Q: What is the target?

A: It is a DUF2249 domain-containing protein from Duganella, possibly just one domain of it. The binder is a nanobody.

Q: And the site, given these sequences?

Target: MNSALAPGASSRLLDVGGLEPPEPMVRILEALDTLAPPERLRVLIDREPVPLYRILLRNGYQYHSAVTDEQRYQVTIWLADGA

Starting nanobody: QVQLQESGGGLVQAGGSLRLSCAASERISDDDVVGWFRQGPGKEREFAAAIIFEVDVAYYADSVKGRFTISRDNDKNTVYLQMNSLKPDDTAVYYCAASEYRIGRPVPPEENYKYWGQGTQVTVSS

Co-folded model of the target and the binder:
């Protein structure tokens, strides 16, 4: 538990690893329905969800994608203020 | 302005299959959701299926889950509805519709769709 999230971070963890398509994308879109500033959504996923990025930007979200030590992806998503 | 044209309707026996096509006048944007709606005799038009282009995610009404499959061509000019195990209750005019997809906007309600085709008749006999 403590290794997954720094104390004091305003974020919600969503681990969709091991799920078969289209389930990872469905769960991400559902989580975004309730995301509001200053909360961030941290998504752990087996493959980089490249198709998601353009829809995020078009809908006023921003993201940061990184490869984890386990060759999975962590995509952090938040709603851009002042968009 | 995109224009949508359905084709592939016809008469089929119960248990049979049909594949509907929705051809767009121009390439369908990755920003779009494309849906199929149907209106049976004496009924209000209802949602059947939709696909969100950017993420390739499909939604289905409970009445068609497992029997219908929505898909699109590689060139993004056409959306298909494969209808298997057809029942007399599937008899309807089937409409293709499209709009820009937005996060948080429900996919099933027909009022969320901006562009509509003219419809194609599907008749399933006993």
């Amino acid at each position: 538990m403590n290794s997954a999230l720094a104390p004091g971070a305003s974020s919600r963890l969503l681990d969709v690893g091991g799920l078969e398509p289209p389930e990872p994308m469905v769960r991400i879109l559902e989580a975004l329905d309730t995301l509001a500033p200053p909360e961030r959504l941290r998504v752990l996923i087996d493959r980089e969800p490249v198709p998601l990025y353009r829809i995020l930007l078009r809908n006023g979200y921003q993201y940061h994608s990184a490869v984890t030590d386990e060759q999975r992806y962590q995509v952090t998503i938040w709603l851009a203020d002042g968009a | 302005q995109v224009q949508l044209q359905e084709s592939g309707g016809g008469l089929v026996q119960a248990g049979g299959s049909l594949r509907l096509s929705c051809a767009a006048s121009e390439r369908i944007s990755d920003d779009d959701v494309v849906g199929w709606f149907r209106q049976g005799p004496g009924k209000e038009r209802e949602f059947a299926a939709a696909i969100i282009f950017e993420v390739d995610v499909a939604y289905y009404a409970d009445s068609v889950k497992g029997r219908f499959t929505i898909s699109r061509d590689n060139d993004k000019n056409t959306v298909y509805l494969q209808m298997n195990s057809l029942k007399p209750d599937d008899t309807a005019v089937y409409y293709c519709a499209a709009s820009e997809y937005r996060i948080g906007r429900p996919v099933p309600p027909e009022e969320n769709y901006k562009y509509w085709g003219q419809g194609t008749q599907v008749t399933v006999s006993s």

A: The site is mostly helical, with hydrophobic target residues such as Met25, Val26, Leu29 and Ile55 alongside charged Glu30, Asp33, Arg54 and Arg58. Numbering is sequential along each chain, with no antibody scheme. All structures and outcomes here are a model's predictions, plausible but unverified by measurement.

Q: Does changing the binder's tyrosine 59 to tryptophan, in CDR2, reduce affinity?

A: Yes, predicted affinity falls sharply. Tyr59 has no steady target contact, and with the larger ring the model cannot place the binder reliably, so contacts offer no explanation.

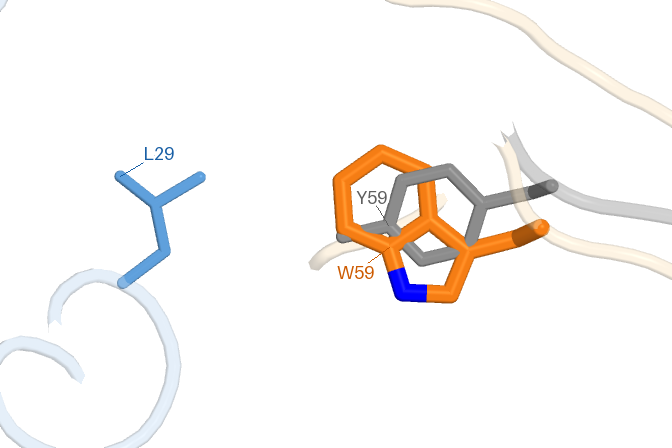
Tyrosine 59 to tryptophan near target Leu29, with the old side chain gray, the new one orange and target residues blue. Each close-up shows one of several predicted models, with close polar atoms joined by dashes; some don't hold up in repeat predictions, and the text doesn't count them.

Q: How does binding shift, if at all, with glutamate 54 to methionine, also in CDR2?

A: It is predicted to shift downward. The binder's Glu54 lies against target Arg54 and Ile55, forming a salt bridge with the arginine. Neutral methionine cannot form that bridge, which may matter, but the variant's pose is too uncertain to tell.

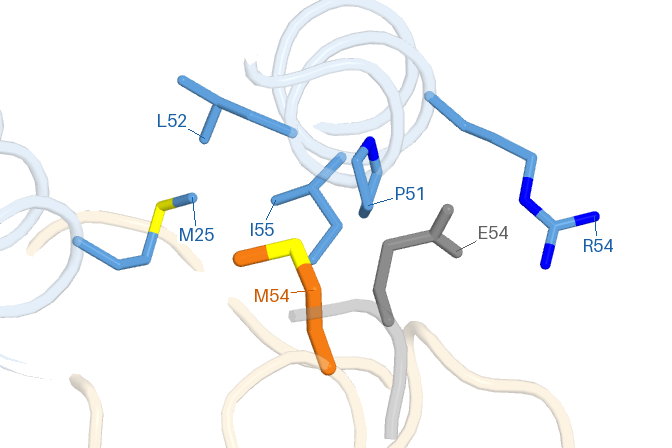
Glutamate 54 to methionine, with target Pro51, Arg54 and Ile55.

Q: Would glutamate 54 to methionine plus tyrosine 59 to tryptophan bind weaker than the running best, or stronger?

A: Weaker, the model suggests. The binder gives up the charge that pairs with target Arg54, and again no dependable pose emerges. The starting design remains the running best.

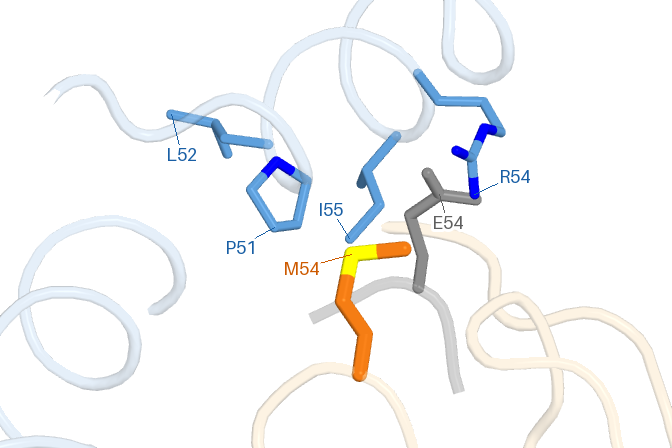
Glutamate 54 to methionine in the double variant, with target Pro51, Arg54 and Ile55.

Q: In what direction, if any, would proline 109 to aspartate, in CDR3, move binding?

A: Far upward, by prediction, and this becomes the running best. Neither residue touches the target steadily, so the effect is presumably indirect: replacing a rigid proline with a charged residue may let the loop settle differently. In this design, the binder's Glu54 bridges to both target Arg54 and Arg58, and its Tyr59 rests on target Val26 and Glu30.

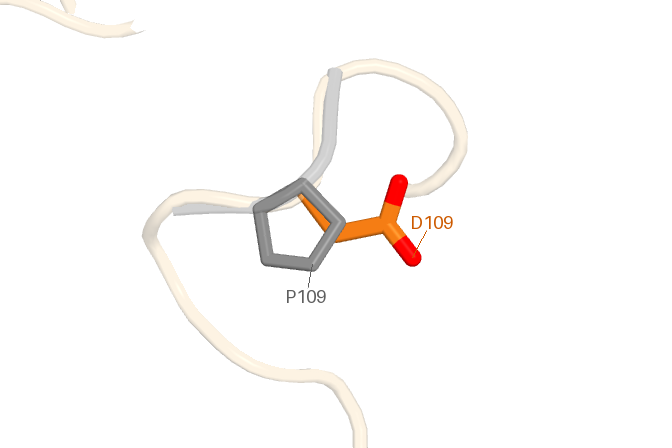
Proline 109 to aspartate, with the old binder laid onto the new pose and no target residue close enough to draw.

Q: With Asp109 in place, does glutamate 54 to methionine reduce affinity?

A: Yes, computed affinity decreases. Methionine lies against target Arg54, Ile55 and Arg58, but both salt bridges go, as does the backbone hydrogen bond from the binder's Tyr101 to target Arg58. Packing apparently does not repay those losses in this design.

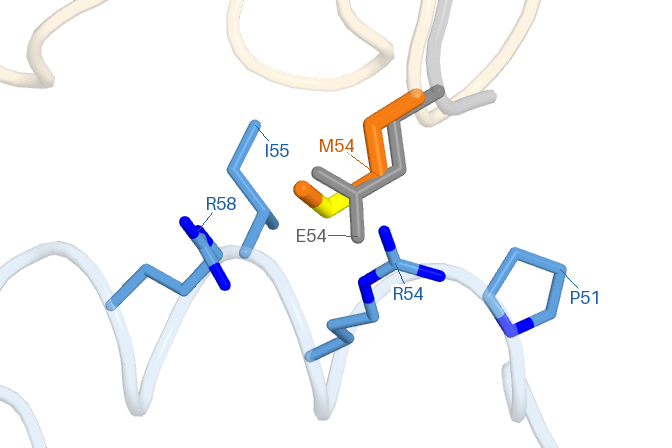
Glutamate 54 to methionine, with target Pro51, Arg54, Ile55 and Arg58.

Q: How does binding shift with alanine 58 to glycine and tyrosine 59 to tryptophan together?

A: Upward in the model, so both join Asp109 in the running best. The binder's Ala58 only grazes target Val26, and glycine grazes Pro22 as well. Tryptophan keeps tyrosine's contacts with target Val26 and Glu30 and adds Leu29, so its broader ring plausibly covers more hydrophobic surface.

Neither substitution can take the credit alone. Tryptophan fares badly in the starting design, so it may need glycine's flexibility, Asp109 or both.

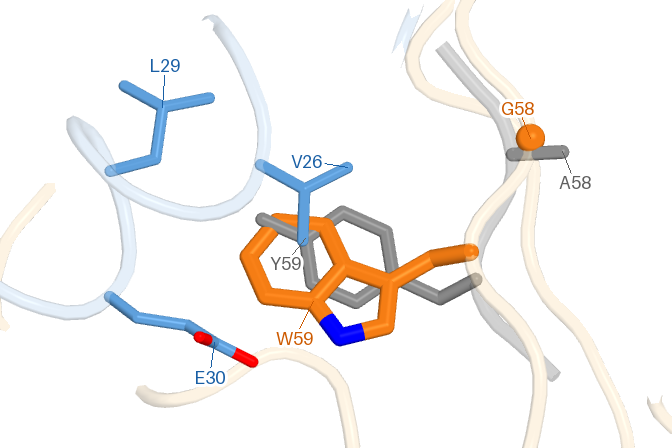
Alanine 58 to glycine and tyrosine 59 to tryptophan, with target Val26, Leu29 and Glu30.

Q: Would aspartate 56 to asparagine, in CDR2, bind weaker than the running best, or stronger?

A: Probably neither; the predictions are roughly equal. Neither side chain has a steady target contact, so this charge seems dispensable. The binder's neighboring Val55 loses touch with target Met25 at no evident cost. The substitution is not kept.

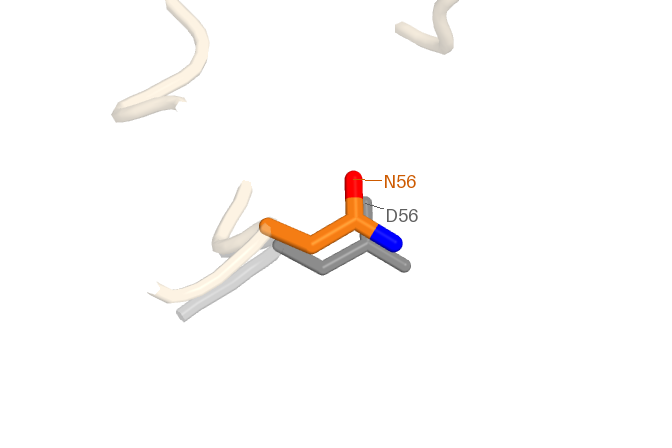
Aspartate 56 to asparagine, with no target residue close enough to draw.

Q: In what direction would glutamate 54 to methionine move binding now, alongside Gly58 and Trp59?

A: In no direction; predicted binding stays put. Methionine retains the packing against target Arg54 and Ile55 while giving up both salt bridges. The improved interface may depend less on those bridges, but nothing is gained, so glutamate stays.

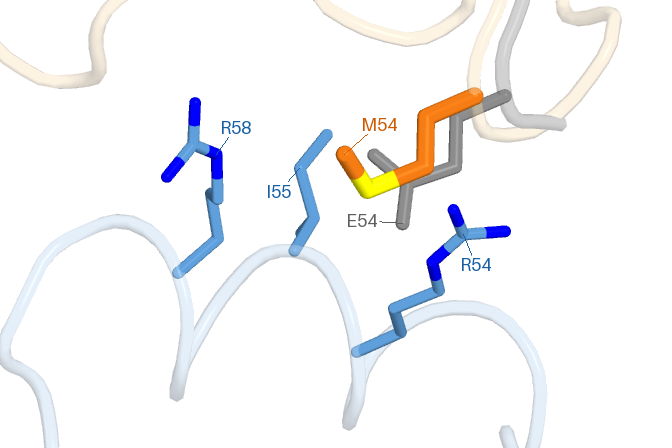
Glutamate 54 to methionine, with target Arg54, Ile55 and Arg58.

Q: Does glutamate 54 to leucine, combined with proline 106 to threonine in CDR3, reduce affinity?

A: Yes, modelled affinity drops steeply. Leucine touches target Pro51 and Ile55 but forms no salt bridges, and threonine loses proline's contact with target Asp33. The binder's Val55 also comes away from target Pro51 and Ile55, and its Val57 from target Met25. Branched leucine could unsettle CDR2, or threonine could loosen CDR3; this design cannot separate the two.

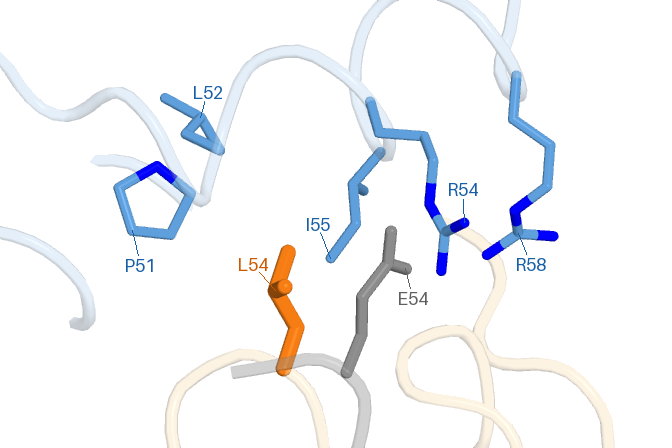
Glutamate 54 to leucine, with target Pro51, Arg54, Ile55 and Arg58.

Q: How does binding shift with aspartate 32 to tyrosine, in CDR1?

A: It is not expected to shift, and the running best stands. Neither residue makes steady contact with the target. Elsewhere, the binder's Asp31 and Glu100 lose their salt bridges to target Arg58, while its Lys65 gains one with target Glu23. These changes may offset each other.

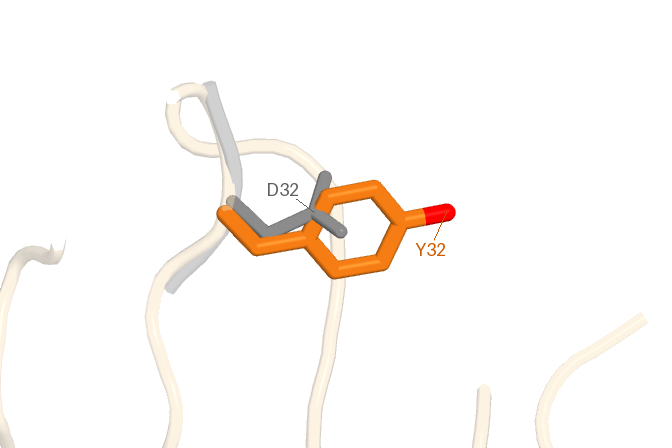
Aspartate 32 to tyrosine, with no target residue close enough to draw.

Q: Would glutamate 110 to proline, in CDR3, bind weaker or stronger?

A: About equally, as computed, so it is not carried forward. Neither residue engages the target, and the loop seems to tolerate a proline here, even though removing one next door helps so much.

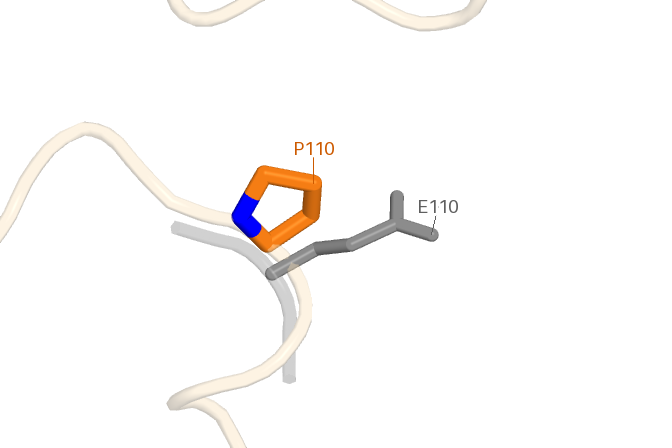
Glutamate 110 to proline, with no target residue close enough to draw.

Q: Which way would valine 57 to tyrosine, with proline 106 to asparagine, move binding?

A: Far downward, the model predicts. In the running best, the binder's Val57 sits against target Pro22 and Met25, and its Pro106 against target Asp33. The variant has no trustworthy pose. Tyrosine may be too bulky for valine's place, or asparagine may relax CDR3, but neither is isolated.

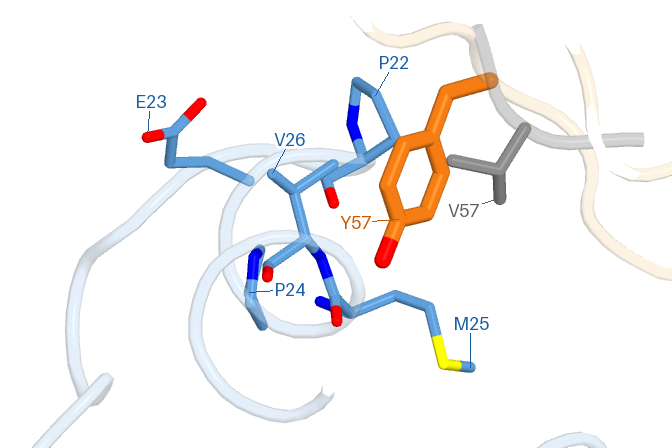
Valine 57 to tyrosine, with the variant laid onto the earlier design's pose near target Pro22, Met25 and Val26.

Q: Does proline 106 to serine, on its own, reduce affinity?

A: Yes, predicted affinity decreases. Proline's ring rests on target Asp33, whereas serine hardly reaches it. Proline probably supplies both contact and a stiff backbone, which small polar residues cannot match. That would also fit the losses in the designs carrying threonine or asparagine here.

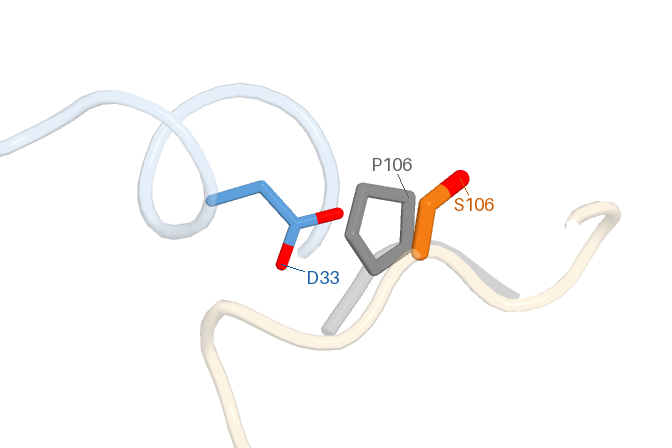
Proline 106 to serine, with target Asp33.

Q: How does binding shift with glutamate 54 to methionine plus aspartate 56 to asparagine?

A: It holds level in the model, as it does with each alone on this running best. Methionine trades the salt bridges for packing against target Arg54, Ile55 and Arg58. Asparagine makes no steady contact, and the binder's Val55 again leaves target Met25. Neither substitution is kept.

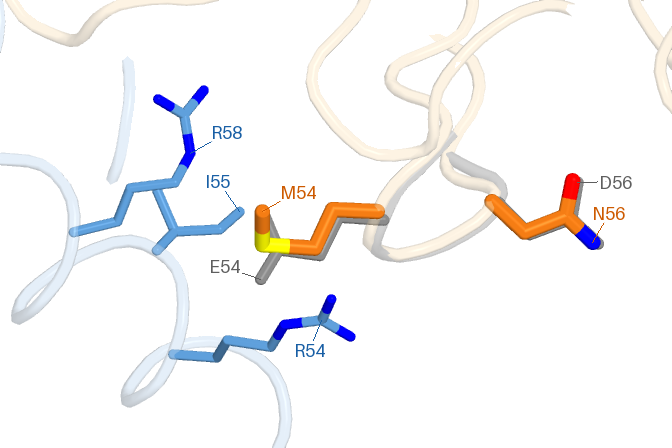
Glutamate 54 to methionine and aspartate 56 to asparagine, with target Arg54, Ile55 and Arg58.

Q: Would tyrosine 101 to leucine, in CDR3, bind weaker than the running best, or stronger?

A: Much weaker, by prediction. Leucine keeps both the packing on target Ile55 and the backbone hydrogen bond to target Arg58, so the damage appears to lie nearby. The binder's Glu54 loses its bridge to target Arg58, and its Val55 loses target Ile55. The aromatic ring may brace these neighbors in a way leucine cannot.

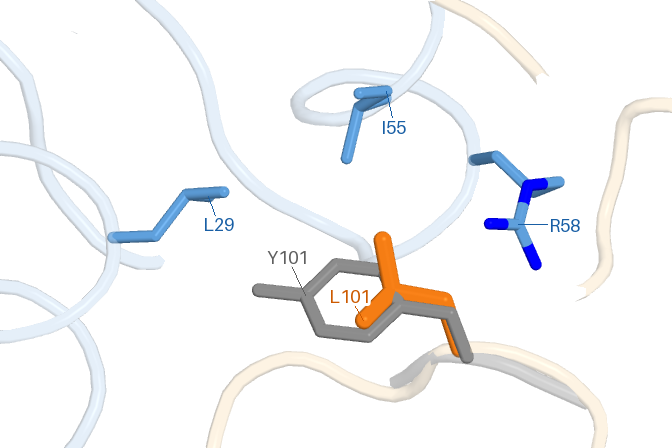
Tyrosine 101 to leucine, with target Leu29, Ile55 and Arg58.

Q: In what direction would glycine 104 to serine, also in CDR3, move binding?

A: Downward, as modelled. Glycine's backbone hydrogen-bonds to target Asp33, while serine only brushes that residue. The binder's Ile103 gains contact with target Leu29, but its Arg102 comes close to target Arg58, pairing two positive charges. Adding a side chain probably distorts a turn that suits glycine.

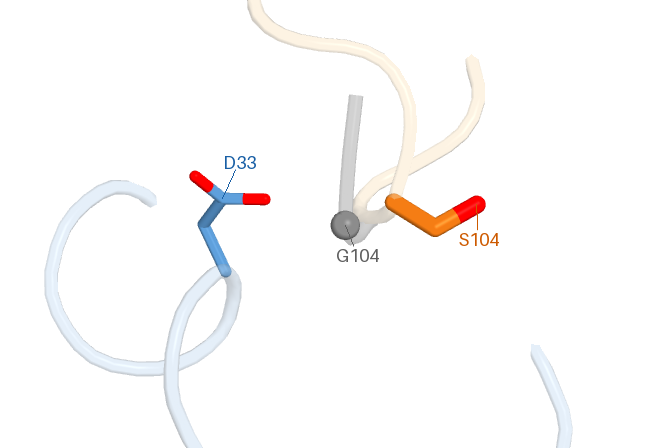
Glycine 104 to serine, with target Asp33.

Q: Does tyrosine 101 to valine reduce affinity?

A: Yes, computed affinity falls a long way. Tyrosine contacts target Ile55 and Arg58, whereas valine leaves the binder's position unresolved. Together with leucine, this suggests that a smaller hydrophobic side chain cannot replace the ring.

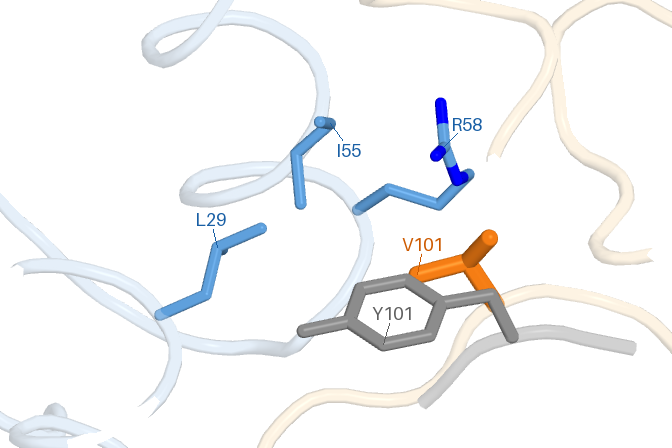
Tyrosine 101 to valine, with target Leu29, Ile55 and Arg58.

Q: Which design is best overall?

A: The one combining proline 109 to aspartate, alanine 58 to glycine and tyrosine 59 to tryptophan. It is predicted to bind far better than the start, with a confidently modelled interface.

Final nanobody: QVQLQESGGGLVQAGGSLRLSCAASERISDDDVVGWFRQGPGKEREFAAAIIFEVDVGWYADSVKGRFTISRDNDKNTVYLQMNSLKPDDTAVYYCAASEYRIGRPVPDEENYKYWGQGTQVTVSS

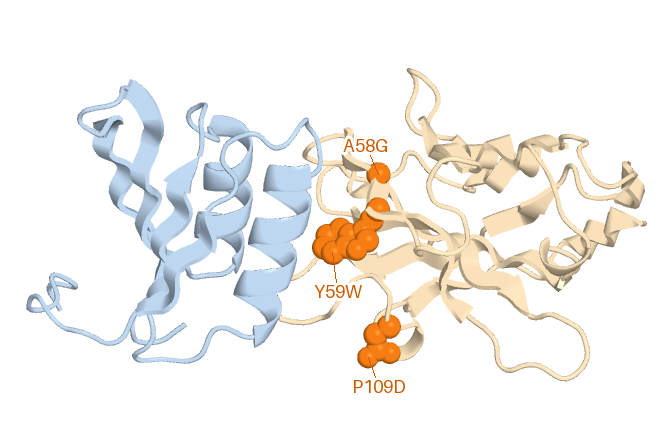
The whole final complex, with the target pale blue, the binder pale orange and side chains that differ from the start as orange spheres.

Q: What does this target want from a binder?

A: The predictions favor hydrophobic coverage from CDR2: Val55 and Val57 around target Met25, and Trp59, accompanied by Gly58, over target Val26 and Leu29. In CDR3 they favor aromatic Tyr101 on target Ile55, with Gly104 and Pro106 at target Asp33 and Asp109 away from the interface. The binder's Ile103, never varied, packs against target Leu32, Ile55, Asn59 and Tyr61.

Acidic binder residues Asp31, Glu54 and Glu100 complement target Arg58, though individual salt bridges seem negotiable, and methionine is tolerated at binder position 54 once Gly58 and Trp59 are present. The predictions argue against smaller aliphatic residues at binder position 101, serine at 104 and small polar replacements at 106, and against assuming that a substitution behaves alike in every design.